Editing a minibinder against Corynebacterium RNA polymerase

Target, an RNA polymerase sequence from Corynebacterium, possibly a single domain: MEHVDFTQAYREHYPAVLAFLRRRVPAERAEDLAAETFARAWRNFETVKGPVLPWFYGVARNVMREYYRKESSTPELDTIDDHDSVGVDFSPNVDLSLDINRALLTLGTADREILTLHAWEGLSAAEIAATLNLSAVNARVRLHRARTRLAEALEKTS

Starting minibinder, 63 residues: SLRDRALAIEEAREQYRFLKRAVIELATADPDDEEAQRDYRDALLMLLGRGGDPNFLERYRAQ

This is the structural model for those sequences.
Amino acid sequence: MEHVDFTQAYREHYPAVLAFLRRRVPAERAEDLAAETFARAWRNFETVKGPVLPWFYGVARNVMREYYRKESSTPELDTIDDHDSVGVDFSPNVDLSLDINRALLTLGTADREILTLHAWEGLSAAEIAATLNLSAVNARVRLHRARTRLAEALEKTS
Amino acid sequence: SLRDRALAIEEAREQYRFLKRAVIELATADPDDEEAQRDYRDALLMLLGRGGDPNFLERYRAQ
């Protein structure tokens, strides 16, 4: 079995890990947390079995959670909305954006996390399982539950 | 022009309704239905203002 070289994996996946963090932390923190992520990944890279990028996301997630624990706060959707570059700025869509944000805020942090891993990072249930250290079956069940809860919340905004 | 703005608002509202309906309907799609899974992701991304594949909208609107 051939091990993936860390330098190659770092070069290939650094942009994706940075984007993951930029979506979830203040802009001025994202590069520092990415650096911490890859420092930890370097020290533990020998233990990687399976897909490298979902594993890097798992390390980044732990770094991010430690960051917010030190600040006694949790990631908020407002921060996420402020950080993303939306392709179109819809002034007519302000009311609609508030409805979507309200629906997302009714979800628990775990549900929002799994939905954003799927939507933003494009992870399959199996890749989410690797990132969150879950069984494949558990990841599928949790993703399904999160989708159902979002659907229920969206029904209430109509 | 004011007319152009009003048309854009109506289009955005109709698109929102389609995207919201798509996310609701596809929430329980078969996890092995790869097209449905891609359509769910695209609908959610577009609903959040984060991108998505606009070609999905043509298929879904046609129903």
């Amino acid at each position: 079995m051939e091990h993936v070289d860390f330098t190659q994996a770092y070069r290939e996946h650094y942009p994706a890990v940075l984007a993951f963090l930029r979506r979830r932390v203040p802009a001025e923190r994202a590069e520092d947390l990415a650096a911490e992520t890859f420092a930890r990944a370097w020290r533990n890279f020998e233990t990687v079995k399976g897909p490298v990028l979902p594993w890097f996301y798992g390390v980044a997630r732990n770094v991010m959670r430690e960051y917010y624990r030190k600040e006694s706060s949790t990631p908020e959707l407002d921060t996420i909305d402020d950080h993303d570059s939306v392709g179109v700025d819809f002034s007519p869509n302000v009311d609609l954006s508030l409805d979507i944000n309200r629906a997302l805020l009714t979800l628990g942090t775990a549900d929002r996390e799994i939905l954003t891993l799927h939507a933003w990072e494009g992870l399959s249930a199996a890749e989410i399982a690797a990132t969150l250290n879950l069984s494949a079956v558990n990841a599928r069940v949790r993703l399904h539950r999160a989708r159902t809860r979002l659907a229920e919340a969206l029904e209430k905004t109509s | 022009s004011l007319r152009d703005r009003a048309l854009a608002i109506e289009e955005a509202r109709e698109q929102y309704r389609f995207l919201k309906r798509a996310v609701i309907e596809l929430a329980t799609a078969d996890p092995d239905d790869e097209e449905a899974q891609r359509d769910y992701r695209d609908a959610l991304l577009m609903l959040l203002g984060r991108g998505g594949d606009p070609n999905f909208l043509e298929r879904y609107r046609a129903q």

The site is mostly helical. It combines hydrophobic target residues, including L96, I100, L104, A119, W120 and L154, with polar ones such as H118, R147 and T157. The starting binder meets it mainly through helices 2 and 3.

All structures here are modeled, so every effect on binding is a prediction. Each round edits the best design so far, called the reference, and is compared with it.

Round 1. A8→S leaves computed binding about the same. Position 8, in binder helix 1, makes no lasting contact with the target as either alanine or serine, so the added hydroxyl has no partner there. The starting design remains the reference.

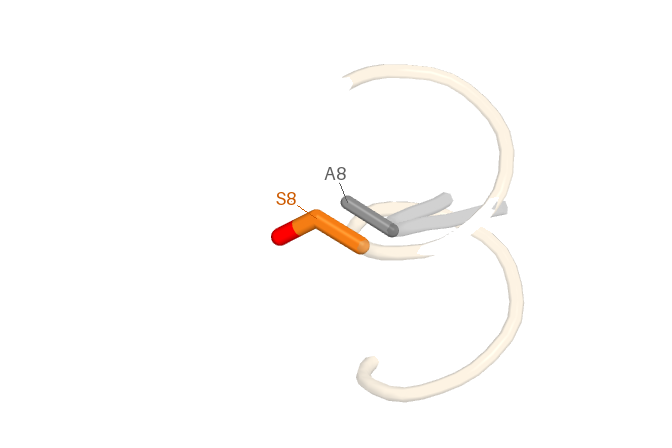
A8→S, with no target residue near enough to draw; close-ups show the old side chain in gray, the new one in orange and target residues in blue. In every panel, a dashed line is a polar contact in that particular model; the text counts only contacts that most of the models share.

Round 2. With I24→R/L47→W, computed binding goes down sharply. In the reference, I24 in helix 2 rests against target A151, L154 and E155, while L47 in helix 3 meets target I100. The variant cannot be placed reliably, so its contacts are unknown. A charge on a largely nonpolar patch or an oversized ring could each be responsible. Both edits are dropped.

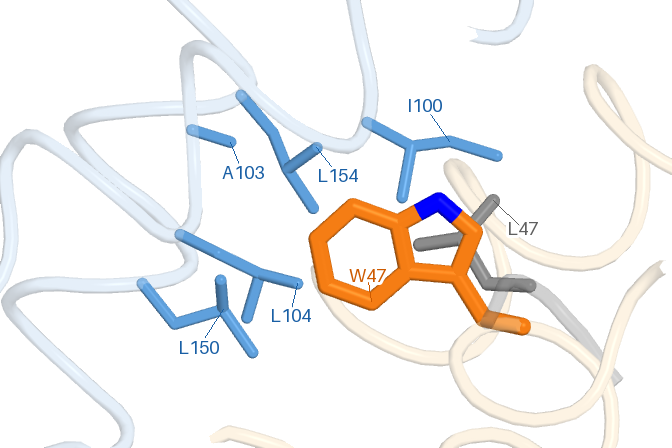
L47→W among target I100, A103, L104, L150 and L154.

Round 3. K20→S/Y40→L sends computed binding far down. Binder K20, in helix 2, lies along target L154 and hydrogen-bonds to its backbone and to T157. Binder Y40, in helix 3, lies against target H118 and R147. The variant yields no trustworthy complex. Serine probably lacks lysine's reach, and leucine lacks tyrosine's flat face, but this round cannot divide the blame. Neither is kept.

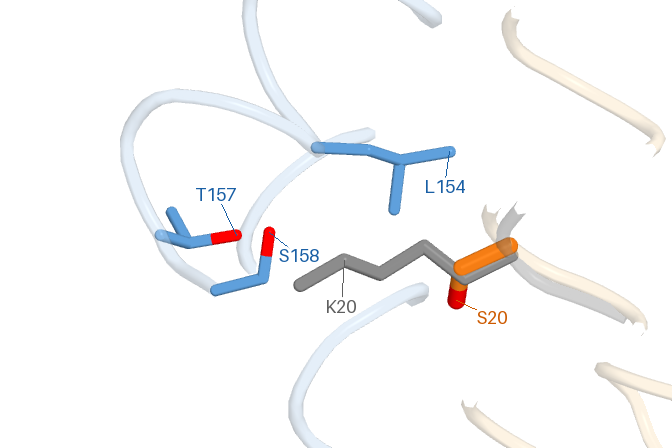
K20→S beside target L154, T157 and S158.

Round 4. After P31→E, computed binding holds about steady. This binder loop position grazes target R140 as proline and lies more fully against it as glutamate. The opposite charges look well matched, but no salt bridge appears, and the reference keeps its proline.

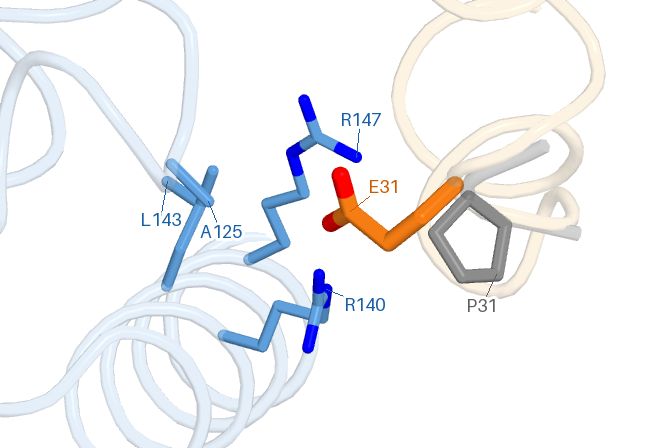
P31→E near target A125, R140, L143 and R147.

Round 5. T28→Q makes little difference to computed binding. In the same binder loop, threonine's contact with target H144 gives way to a hydrogen bond from glutamine to target T148. Elsewhere, binder L48 picks up target I100, and binder R50 loses its salt bridge to target D84. These exchanges may roughly cancel, and the edit is set aside.

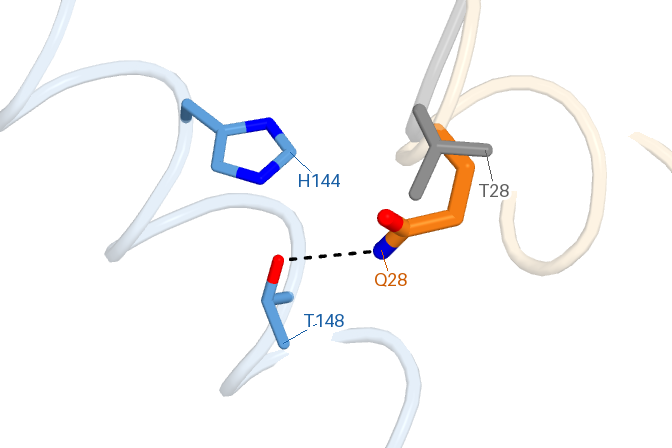
T28→Q with target H144 and T148.

Round 6. Computed binding goes down steeply with A27→W/R41→V. Binder A27, in helix 2, sits against target R147. Binder R41, in helix 3, touches target A119 and G122 and hydrogen-bonds to the backbone of H118 and A119. No dependable binding geometry emerges for the variant. Tryptophan may crowd a space suited to a methyl group, and valine's side chain cannot donate hydrogen bonds. Either could explain the loss, and both are discarded.

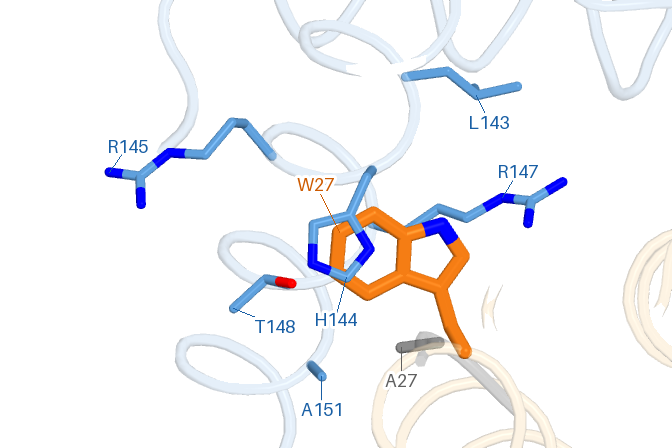
A27→W, with the variant laid onto the earlier design's pose, near target H144, R147, T148 and A151.

Round 7. A12→L produces no clear change in computed binding. Alanine, in binder helix 2, only skims target N93 and L96, and leucine only skims L96, so the extra bulk finds little to bury. The salt bridge from binder R50 to target D84 disappears again, with no evident cost. The reference stands.

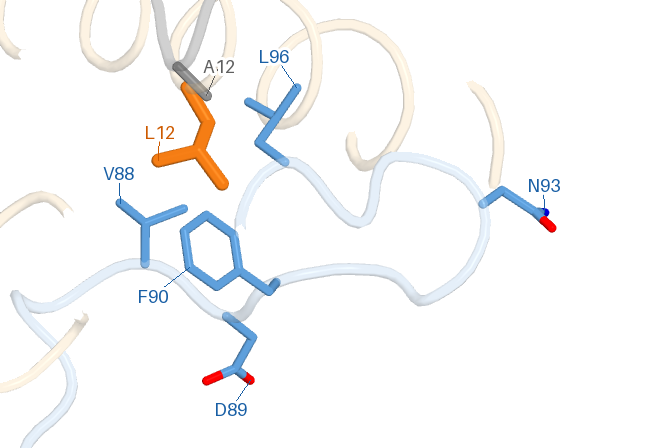
A12→L near target F90, N93 and L96.

Round 8. With Y16→F/R50→K, computed binding stays roughly level. In binder helix 2, phenylalanine keeps tyrosine's contact with target L96 and adds I100, which binder L48 also reaches. In helix 3, lysine retains arginine's contact with target W120 but loses D84, salt bridge included. Together with rounds 5 and 7, this suggests that the bridge contributes little. The pair is not carried forward.

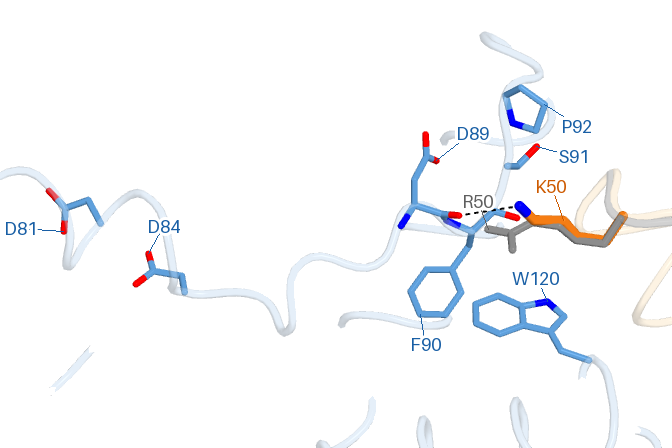
R50→K near target D81, D84, D89 and W120.

Round 9. R50→W makes computed binding go up. Arginine lay against target D84 and W120, whereas tryptophan meets target L96 and hydrogen-bonds through its backbone to S97. The binder shifts on the target: its Y16 gains contact with D99 and a hydrogen bond to the I100 backbone, and its K20 forms a salt bridge with D99. The benefit plausibly comes from both covering a hydrophobic leucine with a large ring and reseating helix 2. This variant becomes the reference.

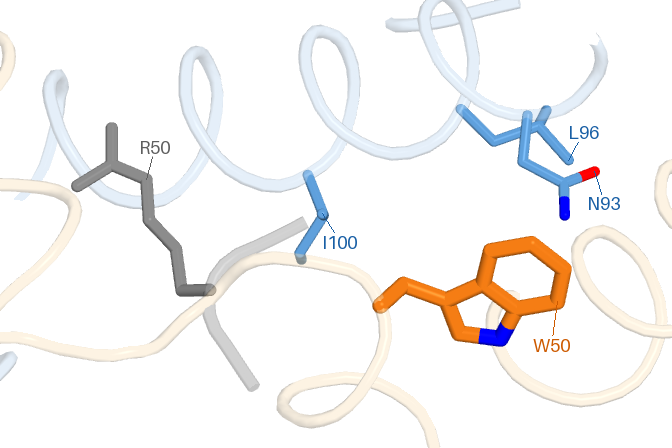
R50→W, with the old binder laid onto the new pose, beside target N93, L96 and I100.

Round 10. Under D32→Y/L48→N, computed binding goes down by a wide margin. In the binder loop, tyrosine turns a faint contact with target R140 into packing and a hydrogen bond. In helix 3, however, leucine fitted against target L104 and W120, and asparagine only brushes these and I100. The binder moves, making some new contacts but losing those that Y16 and K20 gained in round 9. A polar amide on a hydrophobic patch is the likelier culprit, although neither edit is tested alone. Both are dropped.

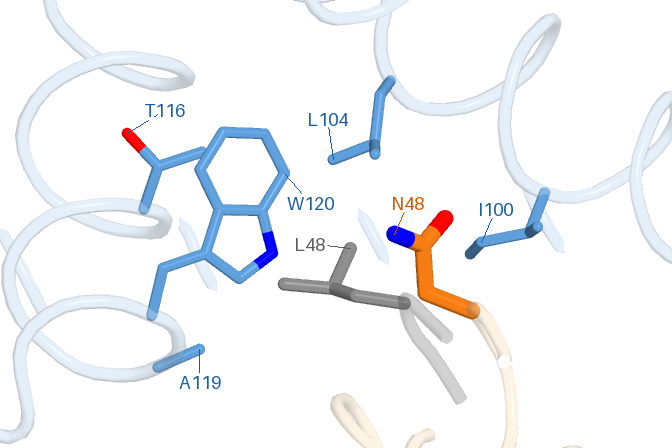
L48→N among target I100, L104, A119 and W120.

Round 11. G52→R leaves computed binding essentially where it was. Glycine, in the binder loop after helix 3, lightly touches target N101 and L104. Arginine instead lies against target W120 and hydrogen-bonds to the R23 backbone. As the binder shifts, its G51 gains a hydrogen bond to target S97, its P54 trades W120 for N93 and V94, and its L57 leaves L105. The new contacts seem to replace old ones without adding value, so glycine stays.

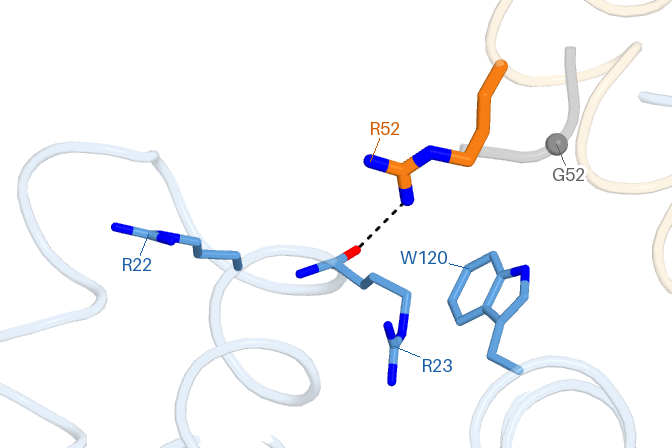
G52→R, with the old binder laid onto the new pose, near target R22, R23 and W120.

Round 12. Y40→Q drives computed binding far down. The tyrosine in binder helix 3 lay against target H118 and R147, and with glutamine the complex can no longer be modeled with confidence. This single edit isolates a position also changed in round 3. Neither a polar amide nor, in that pair, a nonpolar leucine works here, which suggests that the broad aromatic ring matters. Y40 is retained.

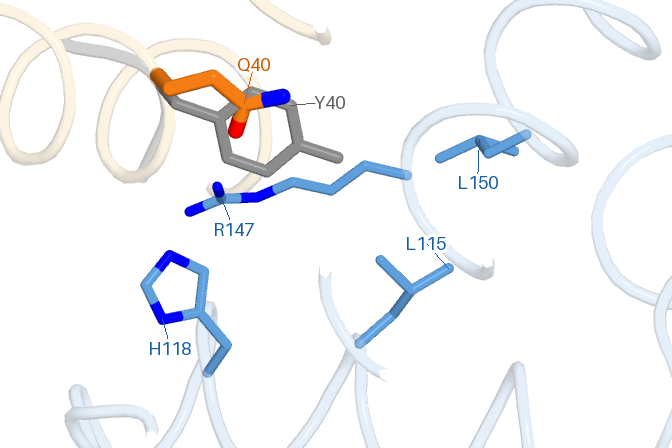
Y40→Q among target L115, H118, R147 and L150.

Round 13. Computed binding goes down with I24→Y. Isoleucine, in binder helix 2, spans target A151, L154 and E155, but tyrosine keeps only A151. Binder V23 gains A151, while Y16 loses its hydrogen bond to the target I100 backbone and K20 its bridge to D99. A compact branched side chain seems to fit better than a long one, consistent with the arginine in round 2. The reference is unchanged.

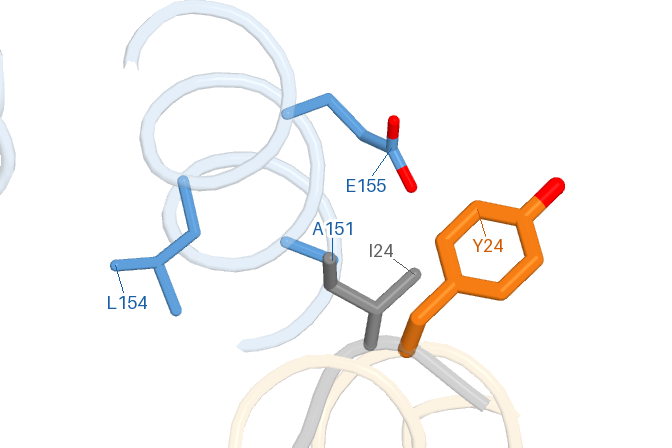
I24→Y with target A151, L154 and E155.

Round 14. Q63→G has no appreciable effect on computed binding. The binder's last residue makes only glancing contact with target T79 as glutamine and no regular contact as glycine. There appears to be little to lose here, and the edit is not adopted.

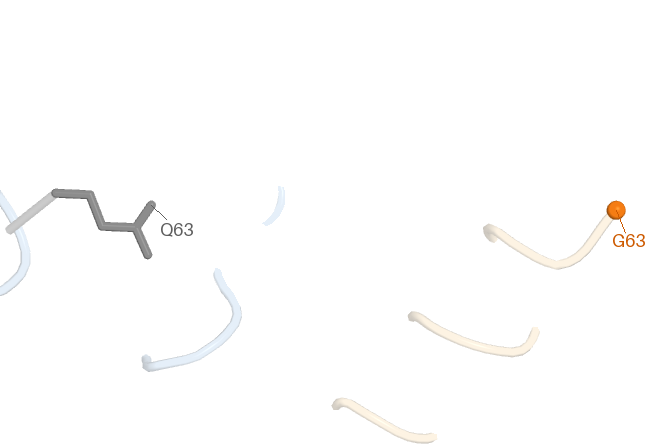
Q63→G, with the old binder laid onto the new pose and no target residue near enough to draw.

Round 15. With R13→E/G51→A, computed binding goes up. Position 13, in binder helix 2, touches target L96 both before and after the charge reversal. In helix 3, glycine merely grazed target S97, I100 and N101, whereas alanine makes a backbone hydrogen bond to N101. Binder R59 gains target D78, and binder I9 loses target P92. Alanine favors helices more than glycine does and may steady this turn, but the contacts do not explain any role for glutamate, and neither edit can be credited alone. Both enter the new reference.

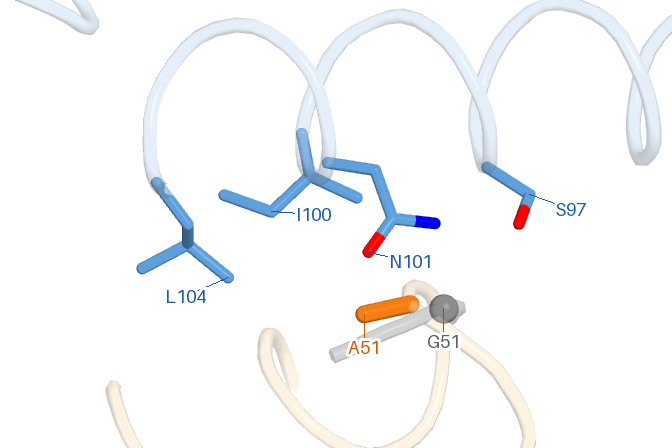
G51→A beside target S97, I100, N101 and L104.

Round 16. T28→D/G52→R leaves computed binding about level. In the binder loop, aspartate skims target H144 and T148 just as threonine did. Arginine, replacing a glycine that now has no regular contact, again reaches target W120 and the R23 backbone. The binder shifts, so its P54 gains target N93 and V94 while its L57 loses R112 and its R59 loses D78. As in round 11, this looks like an even trade, and neither edit is kept.

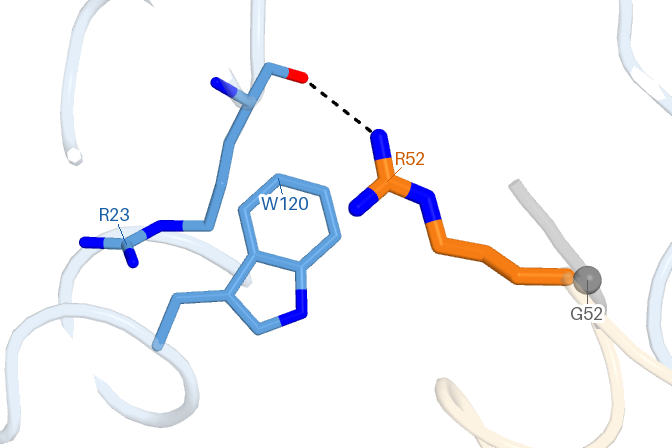
G52→R with target R23 and W120.

The best design overall is the reference from round 15, carrying R13→E/R50→W/G51→A. Its computed binding is far above that of the start, and its interface is modeled with confidence.

Final sequence: SLRDRALAIEEAEEQYRFLKRAVIELATADPDDEEAQRDYRDALLMLLGWAGDPNFLERYRAQ

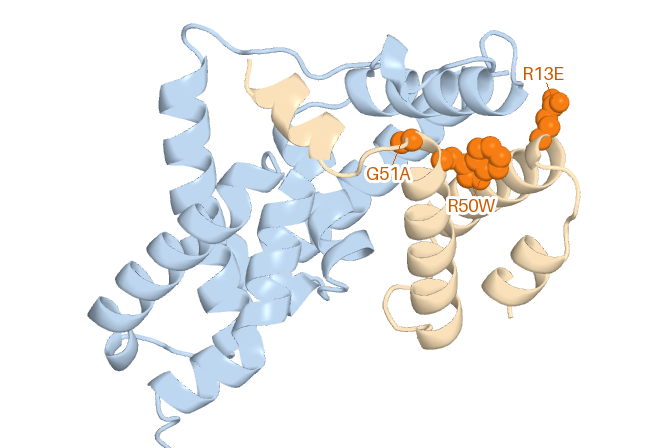
The whole final complex, with the target in pale blue, the binder in pale orange and side chains that differ from the start as orange spheres.

The predictions favor a binder that covers this target's hydrophobic surface with well-fitted side chains from helices 2 and 3. The clearest evidence comes from single edits: an aromatic tyrosine at binder position 40 against target H118 and R147, a compact isoleucine at 24 against A151 and L154, and a large tryptophan at 50 against L96. Paired edits give less certain support to leucine at 47 and 48, the latter against target L104 and W120, to a small residue at 27, and to E13 together with A51. They also point to long hydrogen-bond donors at binder positions 20 and 41, reaching target T157 and the backbone of H118 and A119. In the final model, binder helix 4 extends the interface to target R24, N101, L105 and R112, though no round edits its contacting residues.

The changes to avoid, by these predictions, are removing the ring at binder position 40, enlarging position 24 and, probably, making position 48 polar or shortening the donors at 20 and 41. The substitutions tried at binder positions 8, 12, 28, 31, 52 and 63 make little difference, even when they add a hydrogen bond. A new contact is best judged alongside whatever it displaces.